# Shaping a minibinder against an NTF2 family protein

An isoleucine on a strand near the target's C terminus is the landmark of this site, offering both a hydrophobic side chain and a backbone open to hydrogen bonding. The target is a nuclear transport factor 2 (NTF2) family protein from an Anaerolineales bacterium, and the binder is a 63-residue miniprotein. Every structure and binding effect here is computed, not measured.

Target sequence: MHFRRFATFVFILALTAACAPSASKPSADEVEKAEQAVYDYFVGGAEGKVVIMLETSAIFPQDTPDEVREYLESELPEAPQEAVESYIERNTQPGKLSSDMQLDADFILVPAEEIYQITSQPDWDTLLTQTYEGAHGYTVFSRVGFNDTLDQAVVYVGNVAAPLMGAGYYYLMEKKNGQWIITEQVMVWIS

Starting binder: PRELTSFNFDLREGVGVELVLAIRAGDLDKARAEAEKAQENVDSFSPSNQESLARARAWLAEQ

Co-folded model of the target and the binder:
Amino acid sequence: MHFRRFATFVFILALTAACAPSASKPSADEVEKAEQAVYDYFVGGAEGKVVIMLETSAIFPQDTPDEVREYLESELPEAPQEAVESYIERNTQPGKLSSDMQLDADFILVPAEEIYQITSQPDWDTLLTQTYEGAHGYTVFSRVGFNDTLDQAVVYVGNVAAPLMGAGYYYLMEKKNGQWIITEQVMVWIS
Amino acid sequence: PRELTSFNFDLREGVGVELVLAIRAGDLDKARAEAEKAQENVDSFSPSNQESLARARAWLAEQ
């Protein structure tokens, strides 16, 4: 009686097809893993200690979502709307990078307050190097905005190496052949 | 902005790149020229960029 009709096998095949919608909308774990791969693009393979600010930054906290969208659409014209909206949504709240993050780098997450105590001093780049096992400056990340297929990303990255050696960028990135590459960028501040 | 980045520039107003790059290159004559050019339009900048320009000009005056 358990195989009276071909309809039973059709239902089984339909159930396997219905179990595939996860391929069109990424899970939180897939997004987190993709985010770590984007961060690893910027710091992976670094020689020596990398200081990364614990708190995420979207760089312009006083901008409204509409102001951020307008700027990104103007300066990153190839950015897909999904990635821009994901960037805005994921950076609406203050955030922190995870201590469980896996990067191909010898890195340390340092609270912004500790970084600012160091950078408020003259010759702070020497002090930072002495404090953090030879690190050269620090890096700041936003949360990464993704399209639904996790192959296009929008991110803010700031790098500060010395008192007069810093810049911040918005990046549009694309995953090609399993590798993230930058396809557009705009410098948003320089020091 | 922290004291150690006392003249970082928000680039959305089209000011700061050539000035900062000249300072980084040690081309102080070019840096002073760029600072004077920016100063001619200073009233059009945000308060943050006005302060950054003033700090850069003060720093250049000490060189």

That isoleucine is target I190. A binder loop runs along its strand, and the binder's first helix lies over it. Each mutant is built on, and compared with, the template, meaning the best design so far.

## The N-terminal tail and the approach to the helix

Against the target, the R2V form is predicted to perform on a par with the template. Neither arginine nor valine makes steady contact from this spot in the binder's tail, so the lost charge seems to matter little. R2 stays.

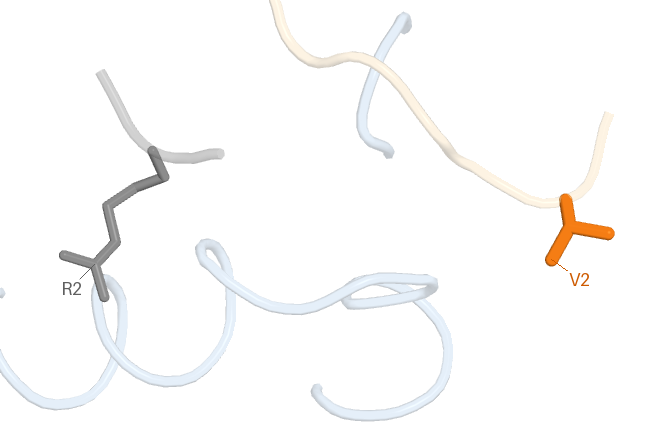
R2V, with the old binder laid onto the new pose and no target residue in range; close-ups show old side chains in gray, new ones in orange and target residues in blue. In every panel, a dashed line is a polar contact in that particular model; some don't hold up in repeat predictions, and the text doesn't count them.

Put simply, G16A makes the modelled binder stick less tightly. Glycine, in the loop just before the first helix, grazes target I190. Alanine loses that touch, although binder V17 now packs against I190. The added methyl may disturb a turn that suits glycine, which is kept.

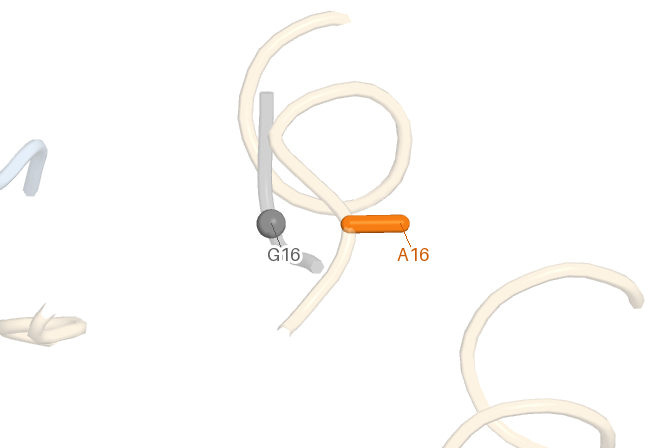
G16A, with no target residue near enough to draw.

If the binder instead carries G16M, it is expected to bind much less strongly. The light contact with target I190 gives way to a complex that cannot be modelled reliably. Both replacements suggest that this position lacks room for a side chain or needs glycine's backbone freedom.

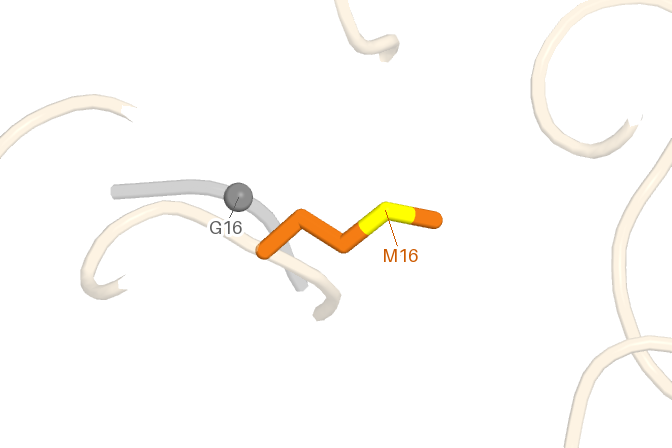
G16M, with no target residue in range.

## The strand pairing and its flanks

Here's what F9A/L11F does: it sharply lowers predicted affinity. In the template's loop, F9 and L11 form backbone hydrogen bonds with target I190 and V188 respectively, and L11 packs along target M187 through I190. The mutant has no dependable pose. Shrinking one side chain and enlarging the other may upset the pairing, but this mutant cannot separate the two effects.

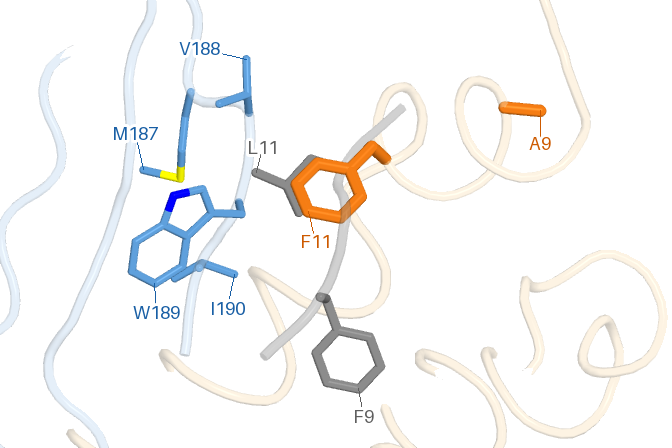
F9A/L11F laid onto the earlier pose, beside target M187, V188, W189 and I190.

The E3K form performs about as well as the template in the prediction. This tail position has no lasting target contact with either charge, which probably explains the tolerance. The mutation is not carried forward.

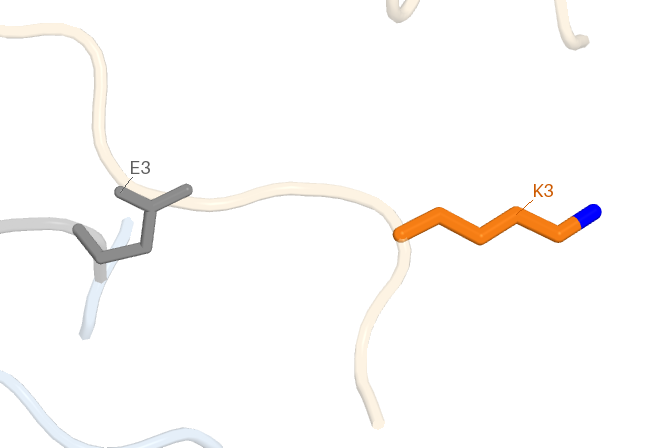
E3K, with the old binder laid onto the new pose and no target residue in range.

I23H makes the binder stick less tightly, by computation. I23, in the first helix, brushes target L164, while the histidine mutant's placement is uncertain. A polar ring may be a poor partner for leucine, or may unsettle the helix's own packing. I23 remains.

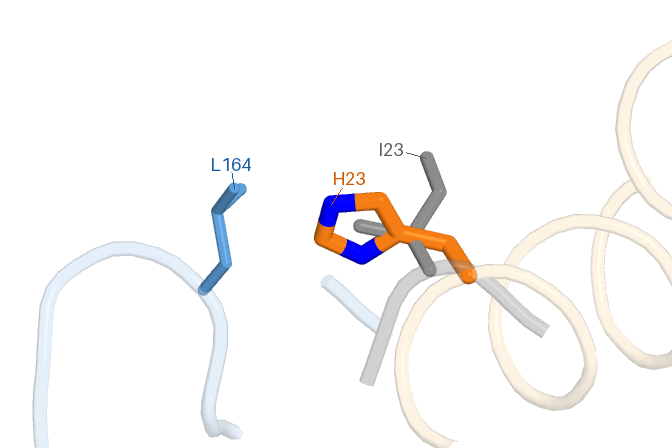
I23H near target L164.

With D10S, the binder is expected to bind less strongly. D10 sits between the strand-pairing loop residues and rests against target F60. Serine is shorter and uncharged, and gives no trustworthy pose. Either reach or charge could matter, and the template keeps aspartate.

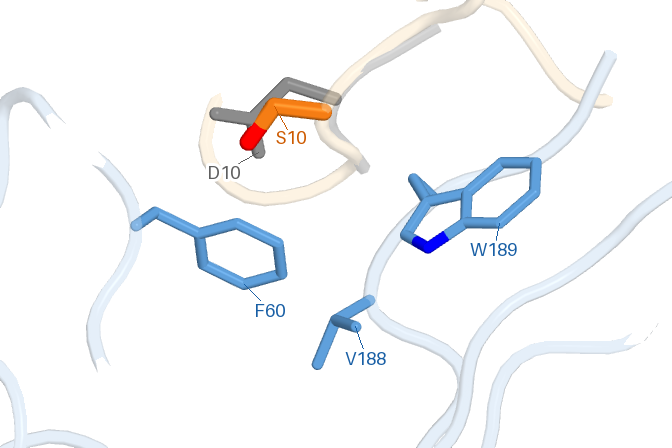
D10S with target F60, V188 and W189.

Here's what L11F does on its own: it cuts predicted affinity steeply. Leucine's packing and backbone bond along the target strand give way to an unreliable model. A rigid aromatic ring probably fits this space poorly. This mutation alone could account for the F9A/L11F result, leaving the effect of F9A unknown.

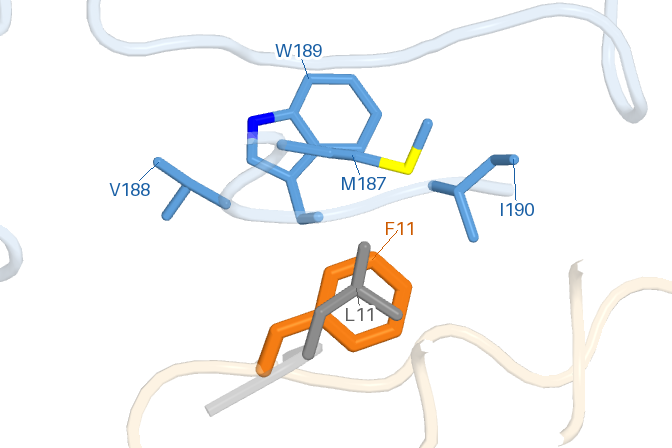
L11F beside target M187, V188, W189 and I190.

Against the target, the R12F/V20R form is predicted to fare far worse than the template. Loop residue R12 lies against target F60 and Y71 and forms a salt bridge with target D63, while helix residue V20 packs on target I190 and S191. No convincing pose emerges for the mutant. It removes a paired charge and puts a new one on a largely hydrophobic patch, and either could be costly.

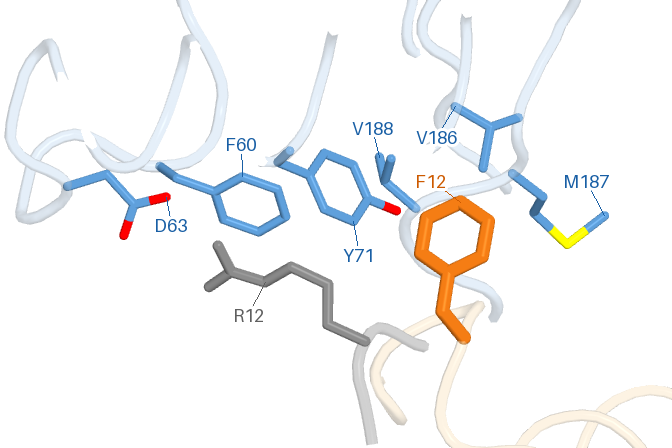
R12F laid onto the earlier pose, with target residues including F60, D63 and Y71.

Put simply, L4S/F7L makes the modelled binder hold on much less tightly. In the opening loop, L4 skims target P163 and F7 leans on target L164. The mutant cannot be placed with confidence. Reduced hydrophobic cover is a plausible cause, though neither mutation can be singled out.

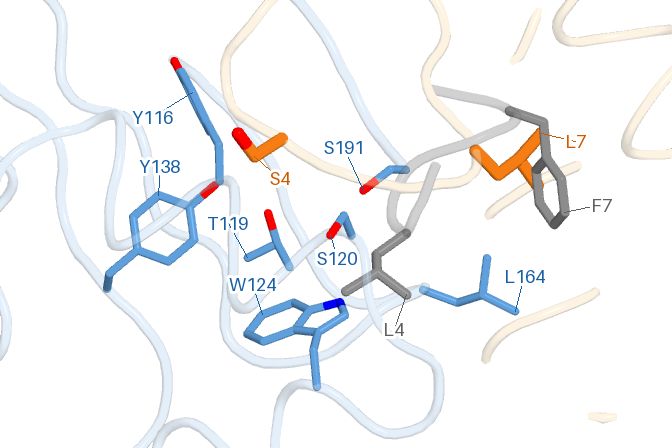
L4S/F7L laid onto the earlier pose, with target residues including Y116, W124, L164 and S191.

## Along the target strand and around F60

If the binder is given E3G/N8S, it is predicted to bind more strongly. Position 3 remains out of steady contact, and loop residue S8 packs against target W189 and S191 as asparagine did. The contacts do not explain the gain, and neither mutation can claim it alone. Both enter the template.

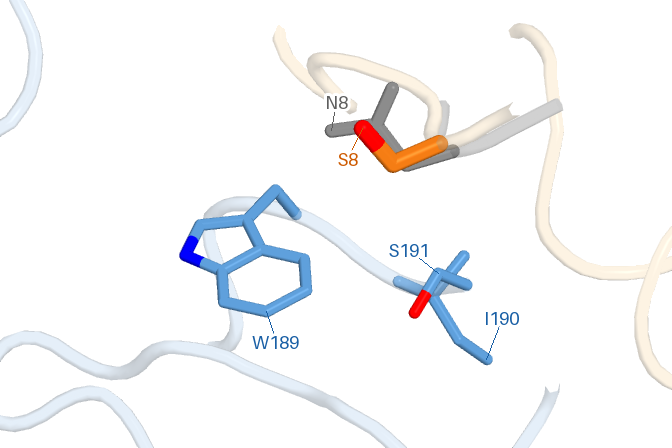
N8S beside target W189, I190 and S191.

Here's what V17L does: it raises predicted affinity. At the start of the first helix, valine only grazes target I190, whereas leucine also reaches lightly to target M187. That longer hydrophobic reach may help, as may leucine's greater liking for helices. L17 joins the template.

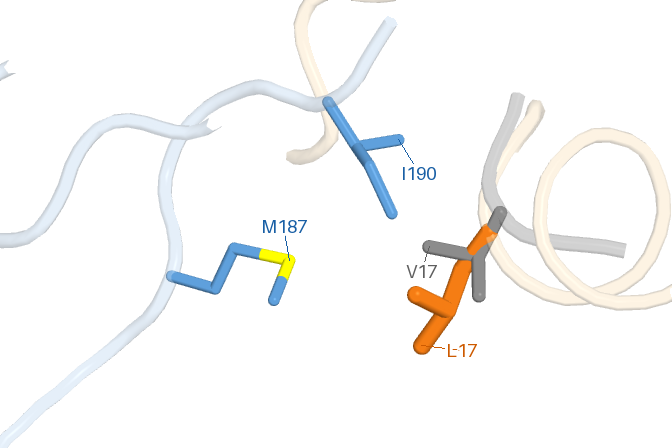
V17L with target M187 and I190.

The F9Y/L21F form performs far below the template in the prediction. Binder F9 bonds to the backbone of target I190, and helix residue L21 packs against that same isoleucine. With both enlarged, the pose is unreliable. Crowding around I190 is possible, but which mutation is responsible remains open.

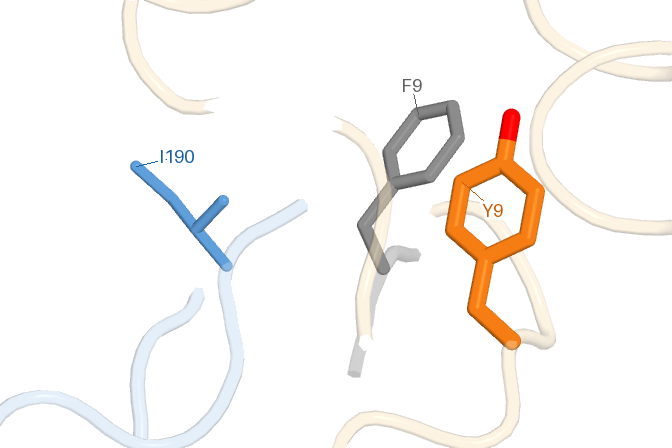
F9Y laid onto the earlier pose, next to target I190.

R12Y leaves the modelled binder sticking less tightly. Tyrosine still packs against target F60 and Y71, but the salt bridge to target D63 disappears, as does binder D10's contact with F60. Aromatic packing apparently cannot replace the charge, a reading that also fits R12F/V20R. R12 stays.

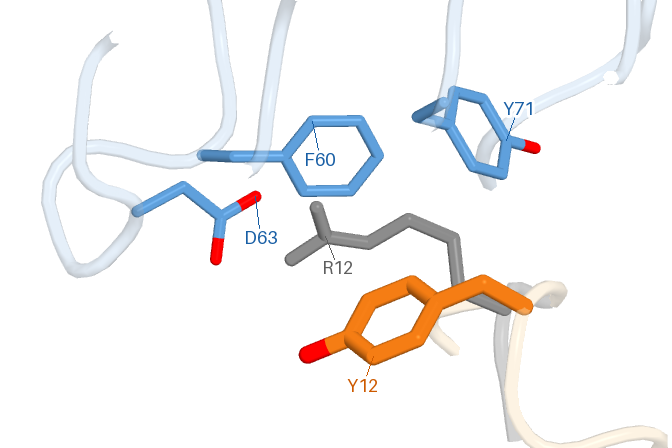
R12Y among target F60, D63 and Y71.

With L17I, the binder is expected to bind less strongly. Isoleucine keeps the faint contact with target I190 but loses target M187. Like the original valine, it branches close to the backbone, so shape seems to count for more than size at this end of the helix. Leucine is retained.

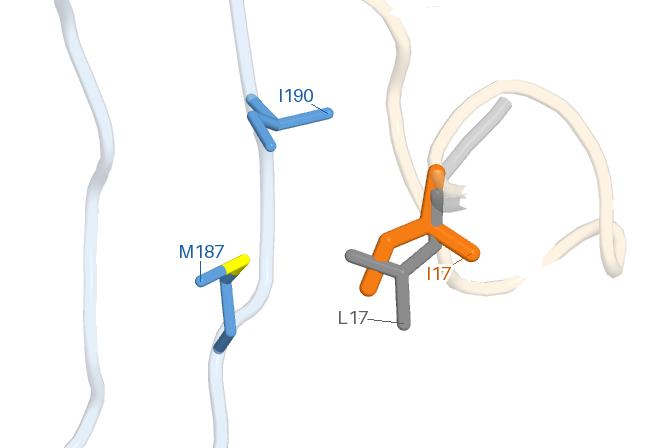
L17I with target M187 and I190.

## Beside the target's P163–L164 loop

Here's what T5P does: it leaves predicted affinity about unchanged. Threonine in the binder's opening loop just touches target P163, while proline packs against target L164 instead. The exchange brings no clear benefit, so T5 stays.

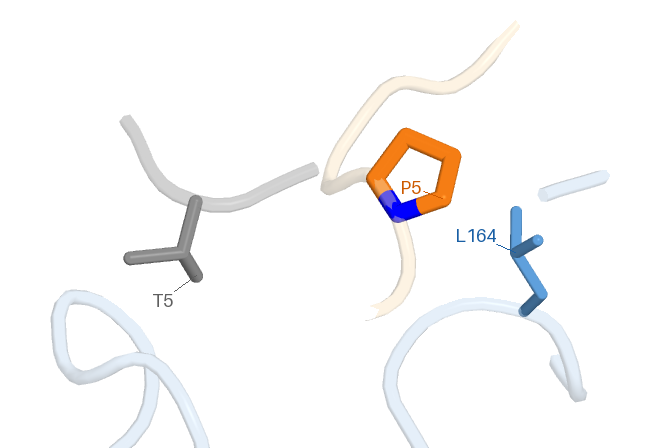
T5P near target L164, with the old binder laid onto the new pose.

Against the target, the F7V form is predicted to outperform the template. Valine keeps this loop position's contact with target L164, and binder P1 and V20 now pack there too, though binder S8 loses target W189. The smaller side chain may let its neighbours close around L164. The poor result for L4S/F7L is compatible with this, since that mutant also replaced L4. V7 is adopted.

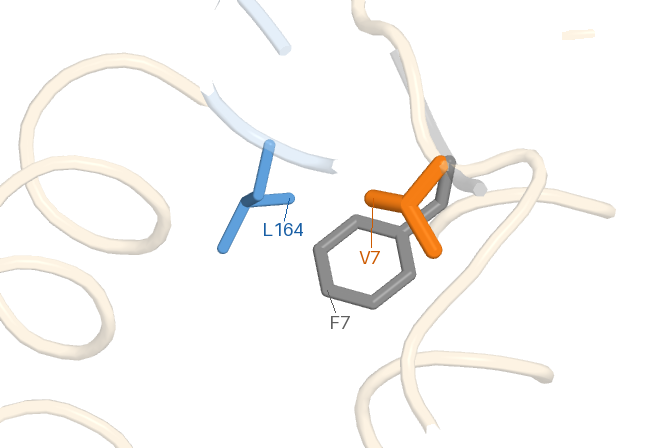
F7V against target L164.

## What this target wants

The best design overall carries E3G/F7V/N8S/V17L. Its predicted binding is far better than that of the starting binder, and its interface is modelled with confidence.

Final binder: PRGLTSVSFDLREGVGLELVLAIRAGDLDKARAEAEKAQENVDSFSPSNQESLARARAWLAEQ

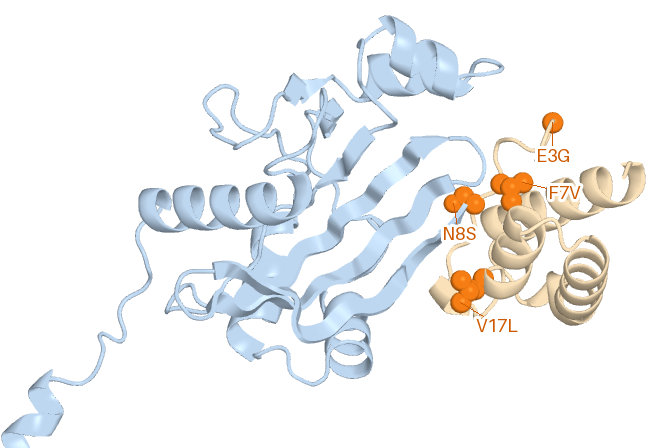
The final complex, with the target in pale blue, the binder in pale orange and side chains that differ from the start as orange spheres.

The predictions favor a binder loop that pairs with the target strand through the backbones of F9 and L11, with leucine rather than phenylalanine at 11. Next to it, they favor D10 against target F60 and a positively charged R12 to meet target D63.

Over target I190, the preferred binder has glycine at 16 and leucine at 17, and retains the aliphatic V20 and L21. Around target L164, it has a compact V7, joined by P1, L4, V20 and I23. Binder R24, never mutated here, forms hydrogen bonds to the backbone of target L164, G166 and S191. Binder G3 and S8 are supported only as a pair, while positions 2, 3 and 5 tolerate the single mutations tried.

The models argue against larger residues at binder position 16, an aromatic at 11 or 12, serine at 10, valine or isoleucine at 17, and histidine at 23. They also disfavor L4S/F7L, F9Y/L21F and R12F/V20R as combinations.